Design review of a minibinder against a hemerythrin-like protein

The starting design was a 78-residue helical minibinder set against a hemerythrin-like domain-containing protein from Pelagibaculum spongiae. All structures and binding outcomes here were computed, not measured.

Target sequence: MVFLCDWTTLTSATLNNLGINVEINNPLIEWSDSCLTGIARIDAQHQGLVSGLNSLGYLALKQKFNAKKFIQELDCLIRCFSEHFAEEEKVMLNFEYEEDREHRDRHSEILKKLFNLRVKVLITSDFKSNYLLKSLKIFKLFLEDDIKVTKDISANSKQSSIKAE

Starting binder: SSDEEEMRKDAEFIEDIIKDMQDNPGYRPPDEEQQEVLDELKDQLKEVKKSGDSEEFDRVKKEFDDFFDQFMEEMENQ

This is the structural model for those sequences.
């Protein structure tokens, strides 16, 4: 149920709202086929996470900041990151990735940082969109790195599978 | 005052962003020189929160904004 509810809300509604009206010129992350890892479930989750982060960026840039809407979408994004990290960690384990502990520690730290952002938005009554956007840009860097690492591991696993027959 | 409280909240938000930059290494952590700048900015934010000096806060904020933009540009070029 979590995947259908949260992921559908992030991807469908966000893409429809962003595609033509406002965010075409300045999304935080542009999705392209070069982001594809070749693992279908992971690729769908990455697309949803990119869309969700871009939606938060759009909300942060609106002249009248809607904190309630932002928190609602951030909560959805936090759950989606948590589910994605659990799936990604299973994939990494199946590939016998040696830096698995460091990878999981980074996942935990990012979830902690997303929750801290949630708290800051709740307690800041006169929010400064510039700082919020800067915070989102740090999460952009992490998501881009997460995608790249998963691509590299997937490519190496295909080579190892051939060798192991 | 309410202006001082708002400044303190803004300073704390910037401190959180700096911590995210330092503690979120990803695969592209700040280098040693960048860490020194971030540490100095954190110290300056602590002093501004104590003093309540809004003019000093505006200077520290501008330094952070300039550093952040340069940092992000370097990360995108890797």
């Amino acid at each position: 149920m979590v995947f259908l509810c949260d992921w559908t809300t992030l991807t469908s509604a966000t893409l429809n709202n962003l595609g033509i009206n406002v965010e075409i010129n300045n999304p935080l992350i542009e999705w392209s086929d070069s982001c594809l890892t070749g693992i279908a479930r992971i690729d769908a989750q990455h697309q949803g996470l990119v869309s969700g982060l871009n939606s938060l960026g759009y909300l942060a840039l609106k002249q009248k900041f809607n904190a309630k809407k932002f928190i609602q979408e951030l909560d959805c994004l936090i759950r989606c990151f948590s589910e994605h990290f659990a799936e990604e960690e299973k994939v990494m384990l199946n590939f016998e990735y040696e830096e698995d502990r460091e990878h999981r520690d980074r996942h935990s730290e990012i979830l902690k940082k997303l929750f801290n952002l949630r708290v800051k938005v709740l307690i800041t009554s006169d929010f400064k969109s510039n700082y919020l956007l800067k915070s989102l840009k740090i999460f952009k860097l992490f998501l881009e790195d997460d995608i790249k690492v998963t691509k590299d591991i997937s490519a190496n696993s295909k080579q190892s599978s051939i060798k192991a027959e | 005052s309410s202006d001082e409280e708002e400044m303190r909240k803004d300073a704390e938000f910037i401190e959180d962003i700096i911590k995210d930059m330092q503690d979120n290494p990803g695969y592209r952590p700040p280098d040693e020189e960048q860490q020194e700048v971030l540490d100095e900015l954190k110290d300056q934010l602590k002093e501004v929160k104590k003093s309540g000096d809004s003019e000093e806060f505006d200077r520290v904020k501008k330094e952070f904004d300039d550093f952040f933009d340069q940092f992000m540009e370097e990360m995108e070029n890797q």

Below, residues numbered above 100 are the target's and the rest are the binder's. The binder's first helix laid F13, I14 and I17 against Y131, the following loop reached D145, and the third helix ran along K134, K137, I138 and L141. This was the first working design, the base for each variant until one bettered it.

The first swap, M72->E, replaced a third-helix methionine resting on K137 and L141. The variant was expected to fall far short of the working design in binding. E72 formed salt bridges with K137 and K140 but left L141, suggesting that here the charge pairs did not repay the lost nonpolar contact.

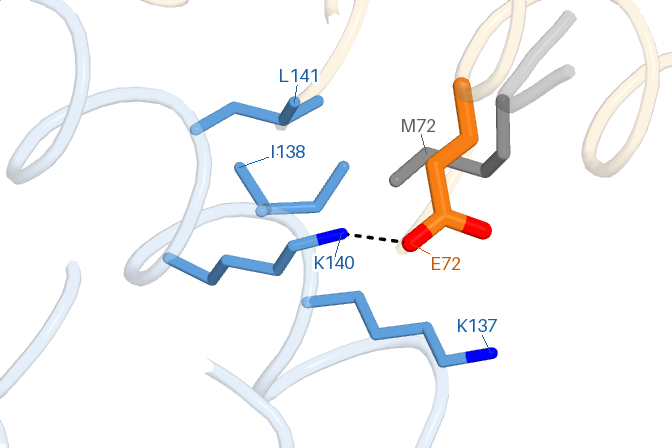
M72->E near K137, K140 and L141, with the old side chain gray, the new one orange and target residues blue. These views use one predicted model apiece and draw its polar contacts as dashes; the description keeps to bonds found in a majority of the models.

E6->Q + R28->I + D31->N + M72->E repeated that swap and removed the charges pairing E6 with K128 and R28 with E144 and D145; D31 had no steady partner. The predicted advantage lay heavily with the working design. No reliable bound arrangement emerged, so contacts could not apportion the loss.

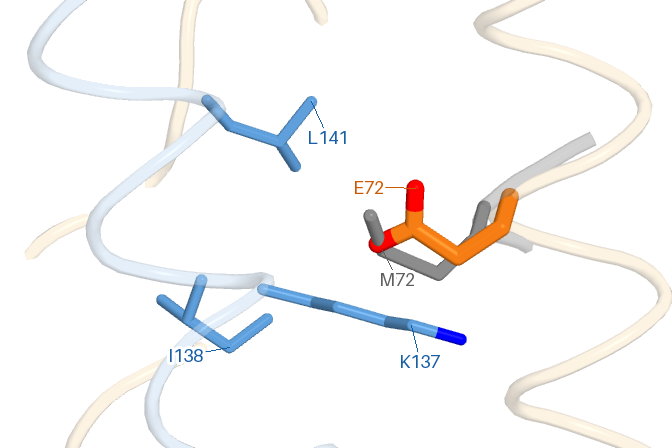
M72->E overlaid on the earlier pose, near target K137, I138 and L141.

E12->D + F13->Y + Y27->R + M72->K altered all three contact regions. E12 grazed K120, F13 nestled among L117, K120, F127, Y131 and L132, and Y27 met H103, R106, D145 and V149. The modelled grip was far looser than before. The variant could not be placed with confidence, though K72 might have been repelled by M72's neighbor K137.

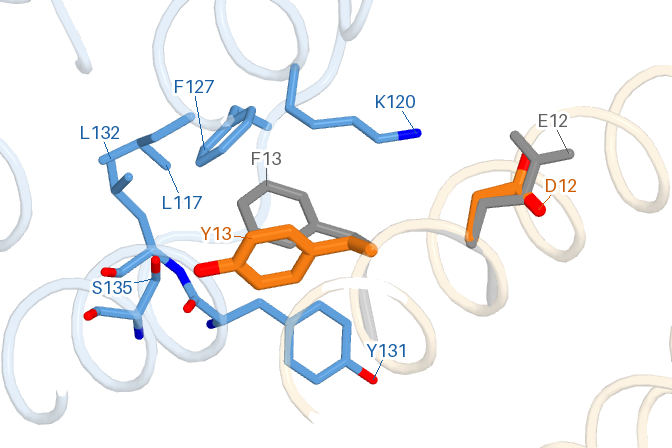
F13->Y and E12->D overlaid on the earlier pose, near target L117, K120, Y131 and L132.

I14->F enlarged a first-helix residue lying against Y131. The binding outlook was likely negative. F14 still touched Y131 and P25 gained contacts, but D10 no longer leaned on K128 and Y27 lost its hydrogen bond to H103. The ring may have nudged the binder out of position.

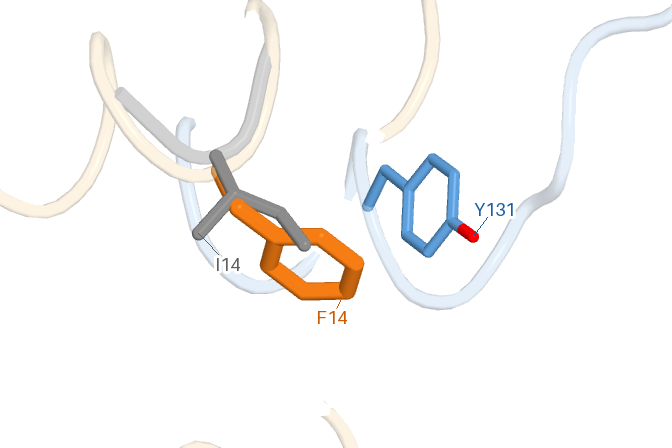
I14->F beside target Y131.

E6->H + F13->M + G26->E + K61->Y changed K128's partner E6, the nestled F13, a loop glycine skimming R106 and D145, and a lysine on Y131. Following these swaps, the target was predicted to be bound far worse. With no dependable model of the complex, the loss of the ring at 13 was only a possible cause.

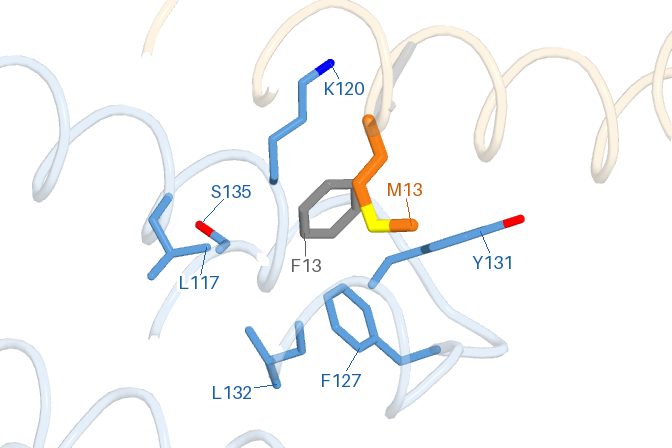
F13->M overlaid on the earlier pose, near target L117, F127, Y131 and L132.

M21->L exchanged a first-helix residue touching I138. The variant was expected to roughly equal the working design in binding, and was not kept. Leucine also reached I138, apparently an adequate nonpolar substitute, although D10 and Y27 shed some contacts.

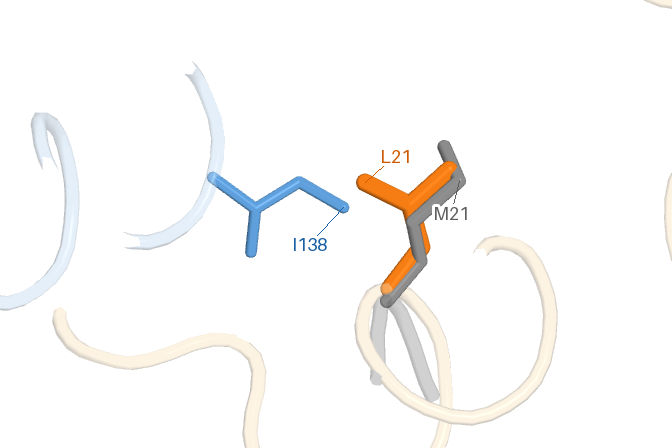
M21->L beside target I138.

K61->E reversed the charge of the third-helix lysine on Y131. In predicted binding the advantage went to the variant, which became the working design. E61 stayed against Y131, hydrogen-bonded to it and formed a salt bridge with K128. An acid probably suited this lysine-rich surface better, and the gain came despite the loss of Y27's bond to H103.

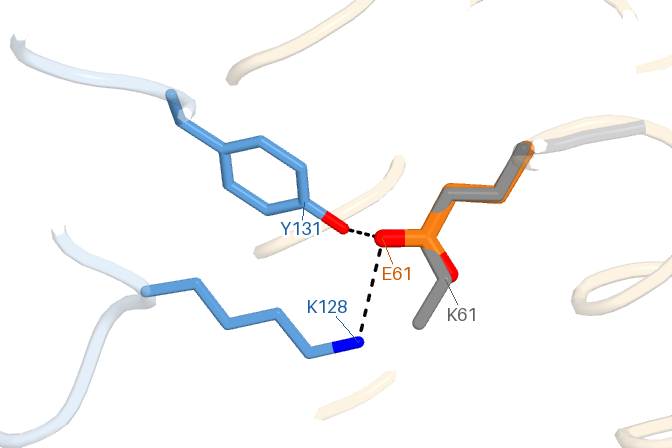
K61->E with target K128 and Y131.

D16->E + D23->W + Y27->N + F68->Q changed acids paired with K120 and K113, the tyrosine on D145, and a ring spanning K134, K137 and I138. The computed grip was looser than before. W23 spread over R106, E109, I110 and K113, but E16 lost K120, N27 only brushed D145 and Q68 left I138. Together those losses probably outweighed the new packing.

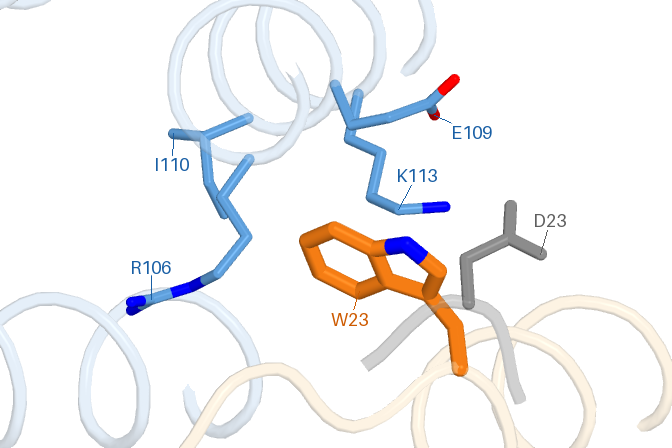
D23->W with target R106, E109, I110 and K113.

D10->F + F13->D + N24->D + F64->Y replaced two residues on Y131, a loop residue without a steady partner, and a ring on K134. The predicted binding outlook was strongly negative. No trustworthy placement was found; putting a charge into F13's largely nonpolar site was a plausible cause, though not an isolated one.

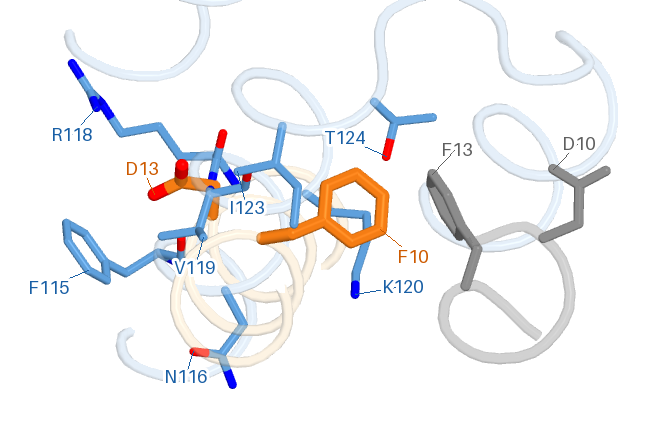
F13->D and D10->F overlaid on the earlier pose, with target N116, V119, K120 and I123.

F13->Y + P25->E + Y27->Q + E76->P revisited F13 and Y27, along with P25, which skimmed R106, I110 and F142, and E76, which grazed K140. Following these swaps, the target was expected to be bound far worse. Y13 touched F127 but lost L117 and L132, E61 parted from K128, and M75 left L141. The hydroxyl may have fitted poorly, and proline may have disturbed the third helix's end.

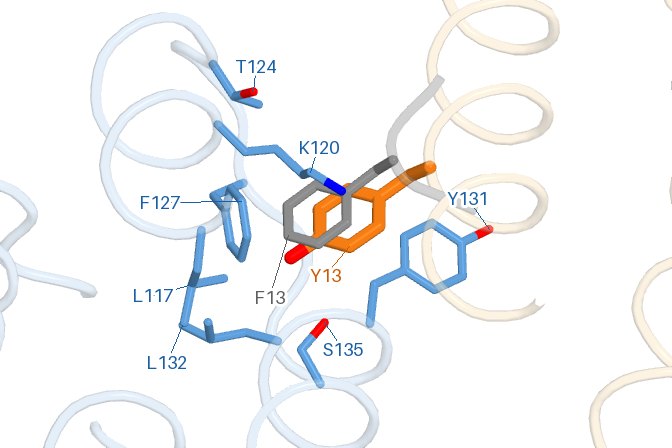
F13->Y with target L117, K120, F127, Y131 and L132.

D10->P + I17->L + D23->H + E61->K changed two residues on Y131 and the acids paired with K113 and K128. The variant was expected to fall short of the working design in binding. P10 lost steady contact, L17 lay on K134 and S135, H23 hardly reached K113, and K61 faced the like charge of K128. Undoing K61->E probably contributed.

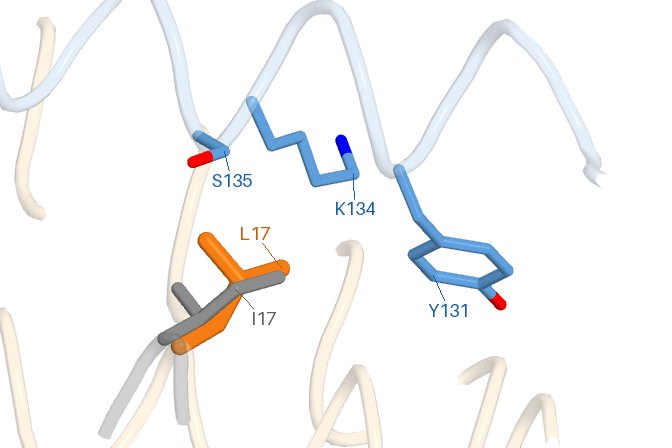
I17->L with target Y131, K134 and S135.

K9->Q + F13->W + P25->L + M72->E replaced a lysine grazing I123, the ring among L117, K120, Y131 and L132, the lightly engaged loop proline, and the methionine on K137 and L141. The predicted binding advantage went to the variant, and all four swaps entered the working design. W13 gave up L117 but added T124, F127 and a hydrogen bond to S135. L25 settled on E109, I110 and K113, while Q9 only brushed T124 and S125. E72 again paired with K137 and K140, but now F71 covered L141. Since M72->E alone had been very costly, its companions or the earlier K61->E presumably offset or removed that cost; no single swap could be credited.

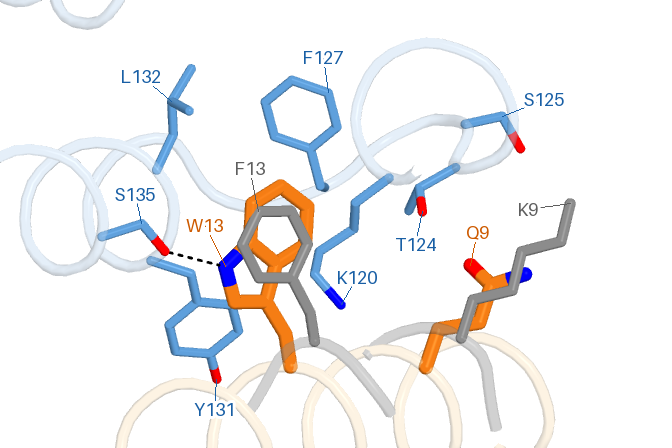
F13->W and K9->Q with target T124, S125, F127, Y131 and S135.

I14->T + D65->E + F68->L + E72->L altered a contact with Y131, a salt bridge to K134, the ring reaching I138, and the acid bridging K137 and K140. The modelled grip was looser than before. E65 kept its bridge and L72 reached L141 in place of the charge pairs, but T14 scarcely met Y131 and L68 missed I138. The smaller side chains at 14 and 68 may have left the interface underfilled.

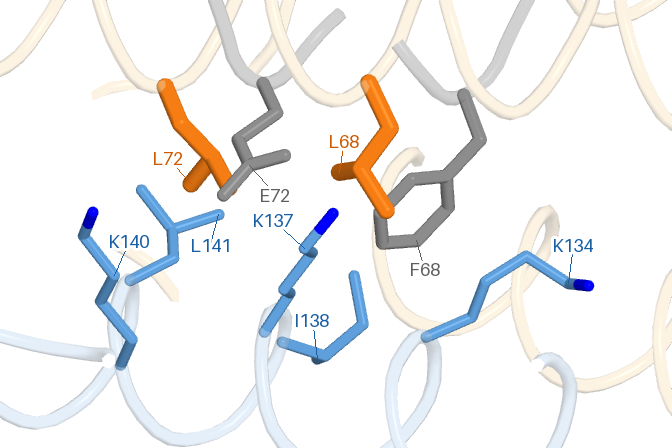
E72->L and F68->L with target K134, K137, I138, K140 and L141.

Y27->W enlarged the loop aromatic on D145 and V149. The binding outlook was likely neutral, and tyrosine stayed. W27 moved to I138, L141 and F142 and gave up the backbone hydrogen bond to D145, apparently an even trade.

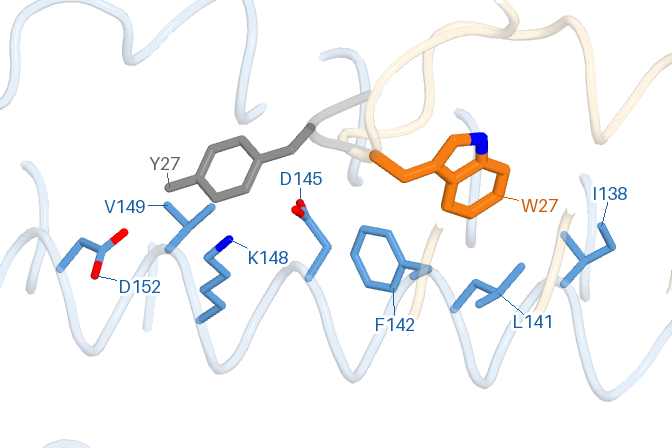
Y27->W with target I138, L141, F142, D145 and V149.

E76->A removed a third-helix acid paired with K140 but close to E144. Following the swap, the target was predicted to be bound about as well, and E76 stayed. Alanine made no steady contact, so an attraction and a repulsion may have vanished together.

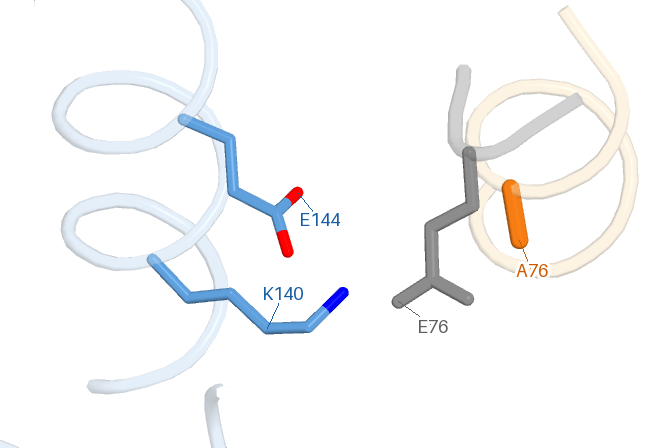
E76->A with target K140 and E144.

D16->E + Y27->R + F68->Y + E72->V changed K120's acid partner, the tyrosine on D145 and V149, the ring reaching I138, and the acid on K137 and K140. The variant was expected to bind less well than the working design. R27 paired with D145 and D152 but approached K148, and Y68 kept its packing. E16 and V72 lost their positions' salt bridges and F71 left L141, which perhaps explained the decline.

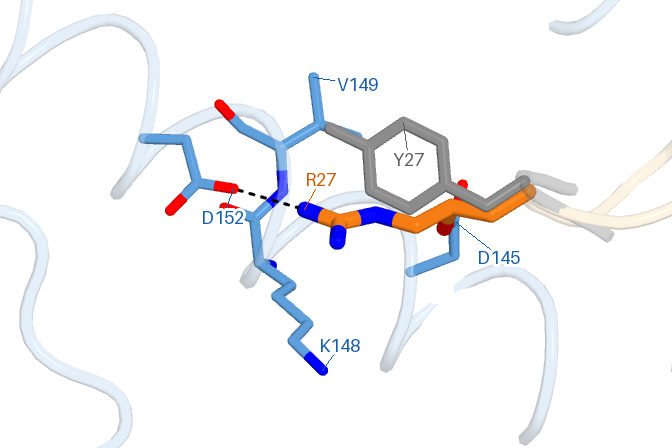
Y27->R with target D145, K148, V149 and D152.

I17->A trimmed a first-helix residue resting on Y131. The predicted binding advantage went to the working design by a wide margin. A17 merely grazed I138, and W13 regained L117 but lost its hydrogen bond to S135. Isoleucine probably both covered Y131 and helped to seat the tryptophan one turn away.

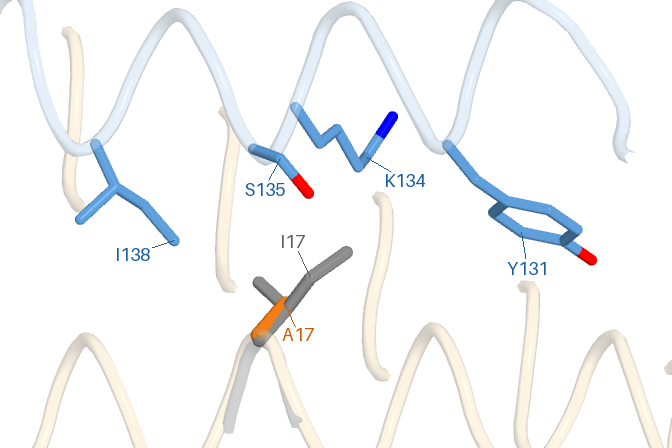
I17->A with target Y131, K134, S135 and I138.

I14->L reshaped another side chain on Y131 without changing its size. The computed grip was about as tight as before, and the swap was not adopted. L14 held Y131 and I17 gained K134, while D10, D16 and D65 each lost a contact. Similar bulk seemed to be enough here.

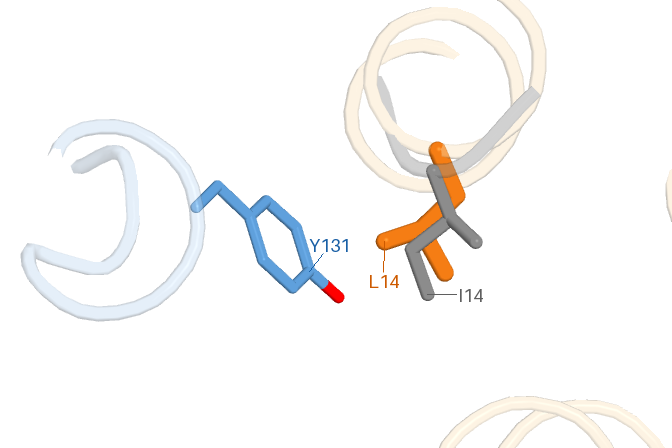
I14->L beside target Y131.

The best design overall carried K9->Q + F13->W + P25->L + K61->E + M72->E. It was predicted to bind better than the start, with a confidently modelled interface.

Final binder: SSDEEEMRQDAEWIEDIIKDMQDNLGYRPPDEEQQEVLDELKDQLKEVKKSGDSEEFDRVEKEFDDFFDQFEEEMENQ

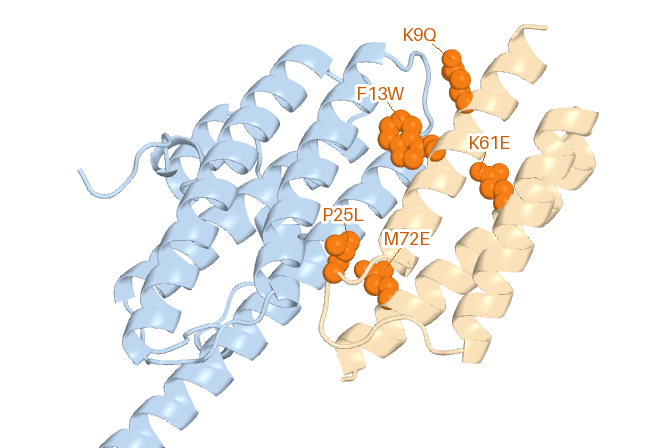
The final complex, with the target pale blue, the binder pale orange and side chains that differ from the start as orange spheres.

The predictions favored a binder that surrounds the target's Y131, with tryptophan or phenylalanine at 13, isoleucine or leucine at 14, and isoleucine at 17. They also favored acids facing the target's lysines. Glutamate at 61, beside K128 and Y131, was the only gain traced to one swap; D16, D20, D23 and D65 supplied further salt bridges. Nonpolar cover completed the interface, with L25 on I110, F68 on I138, and F71 and M75 on L141. Leucine at 21, tryptophan at 27 and alanine at 76 were tolerated.

The predictions argued against alanine at 17, phenylalanine at 14, and glutamate at 72 as a lone change to the starting design. Tyrosine, methionine or aspartate at 13, glutamate at 16 and replacements for F68 appeared only in losing combinations, so the case against each was weaker.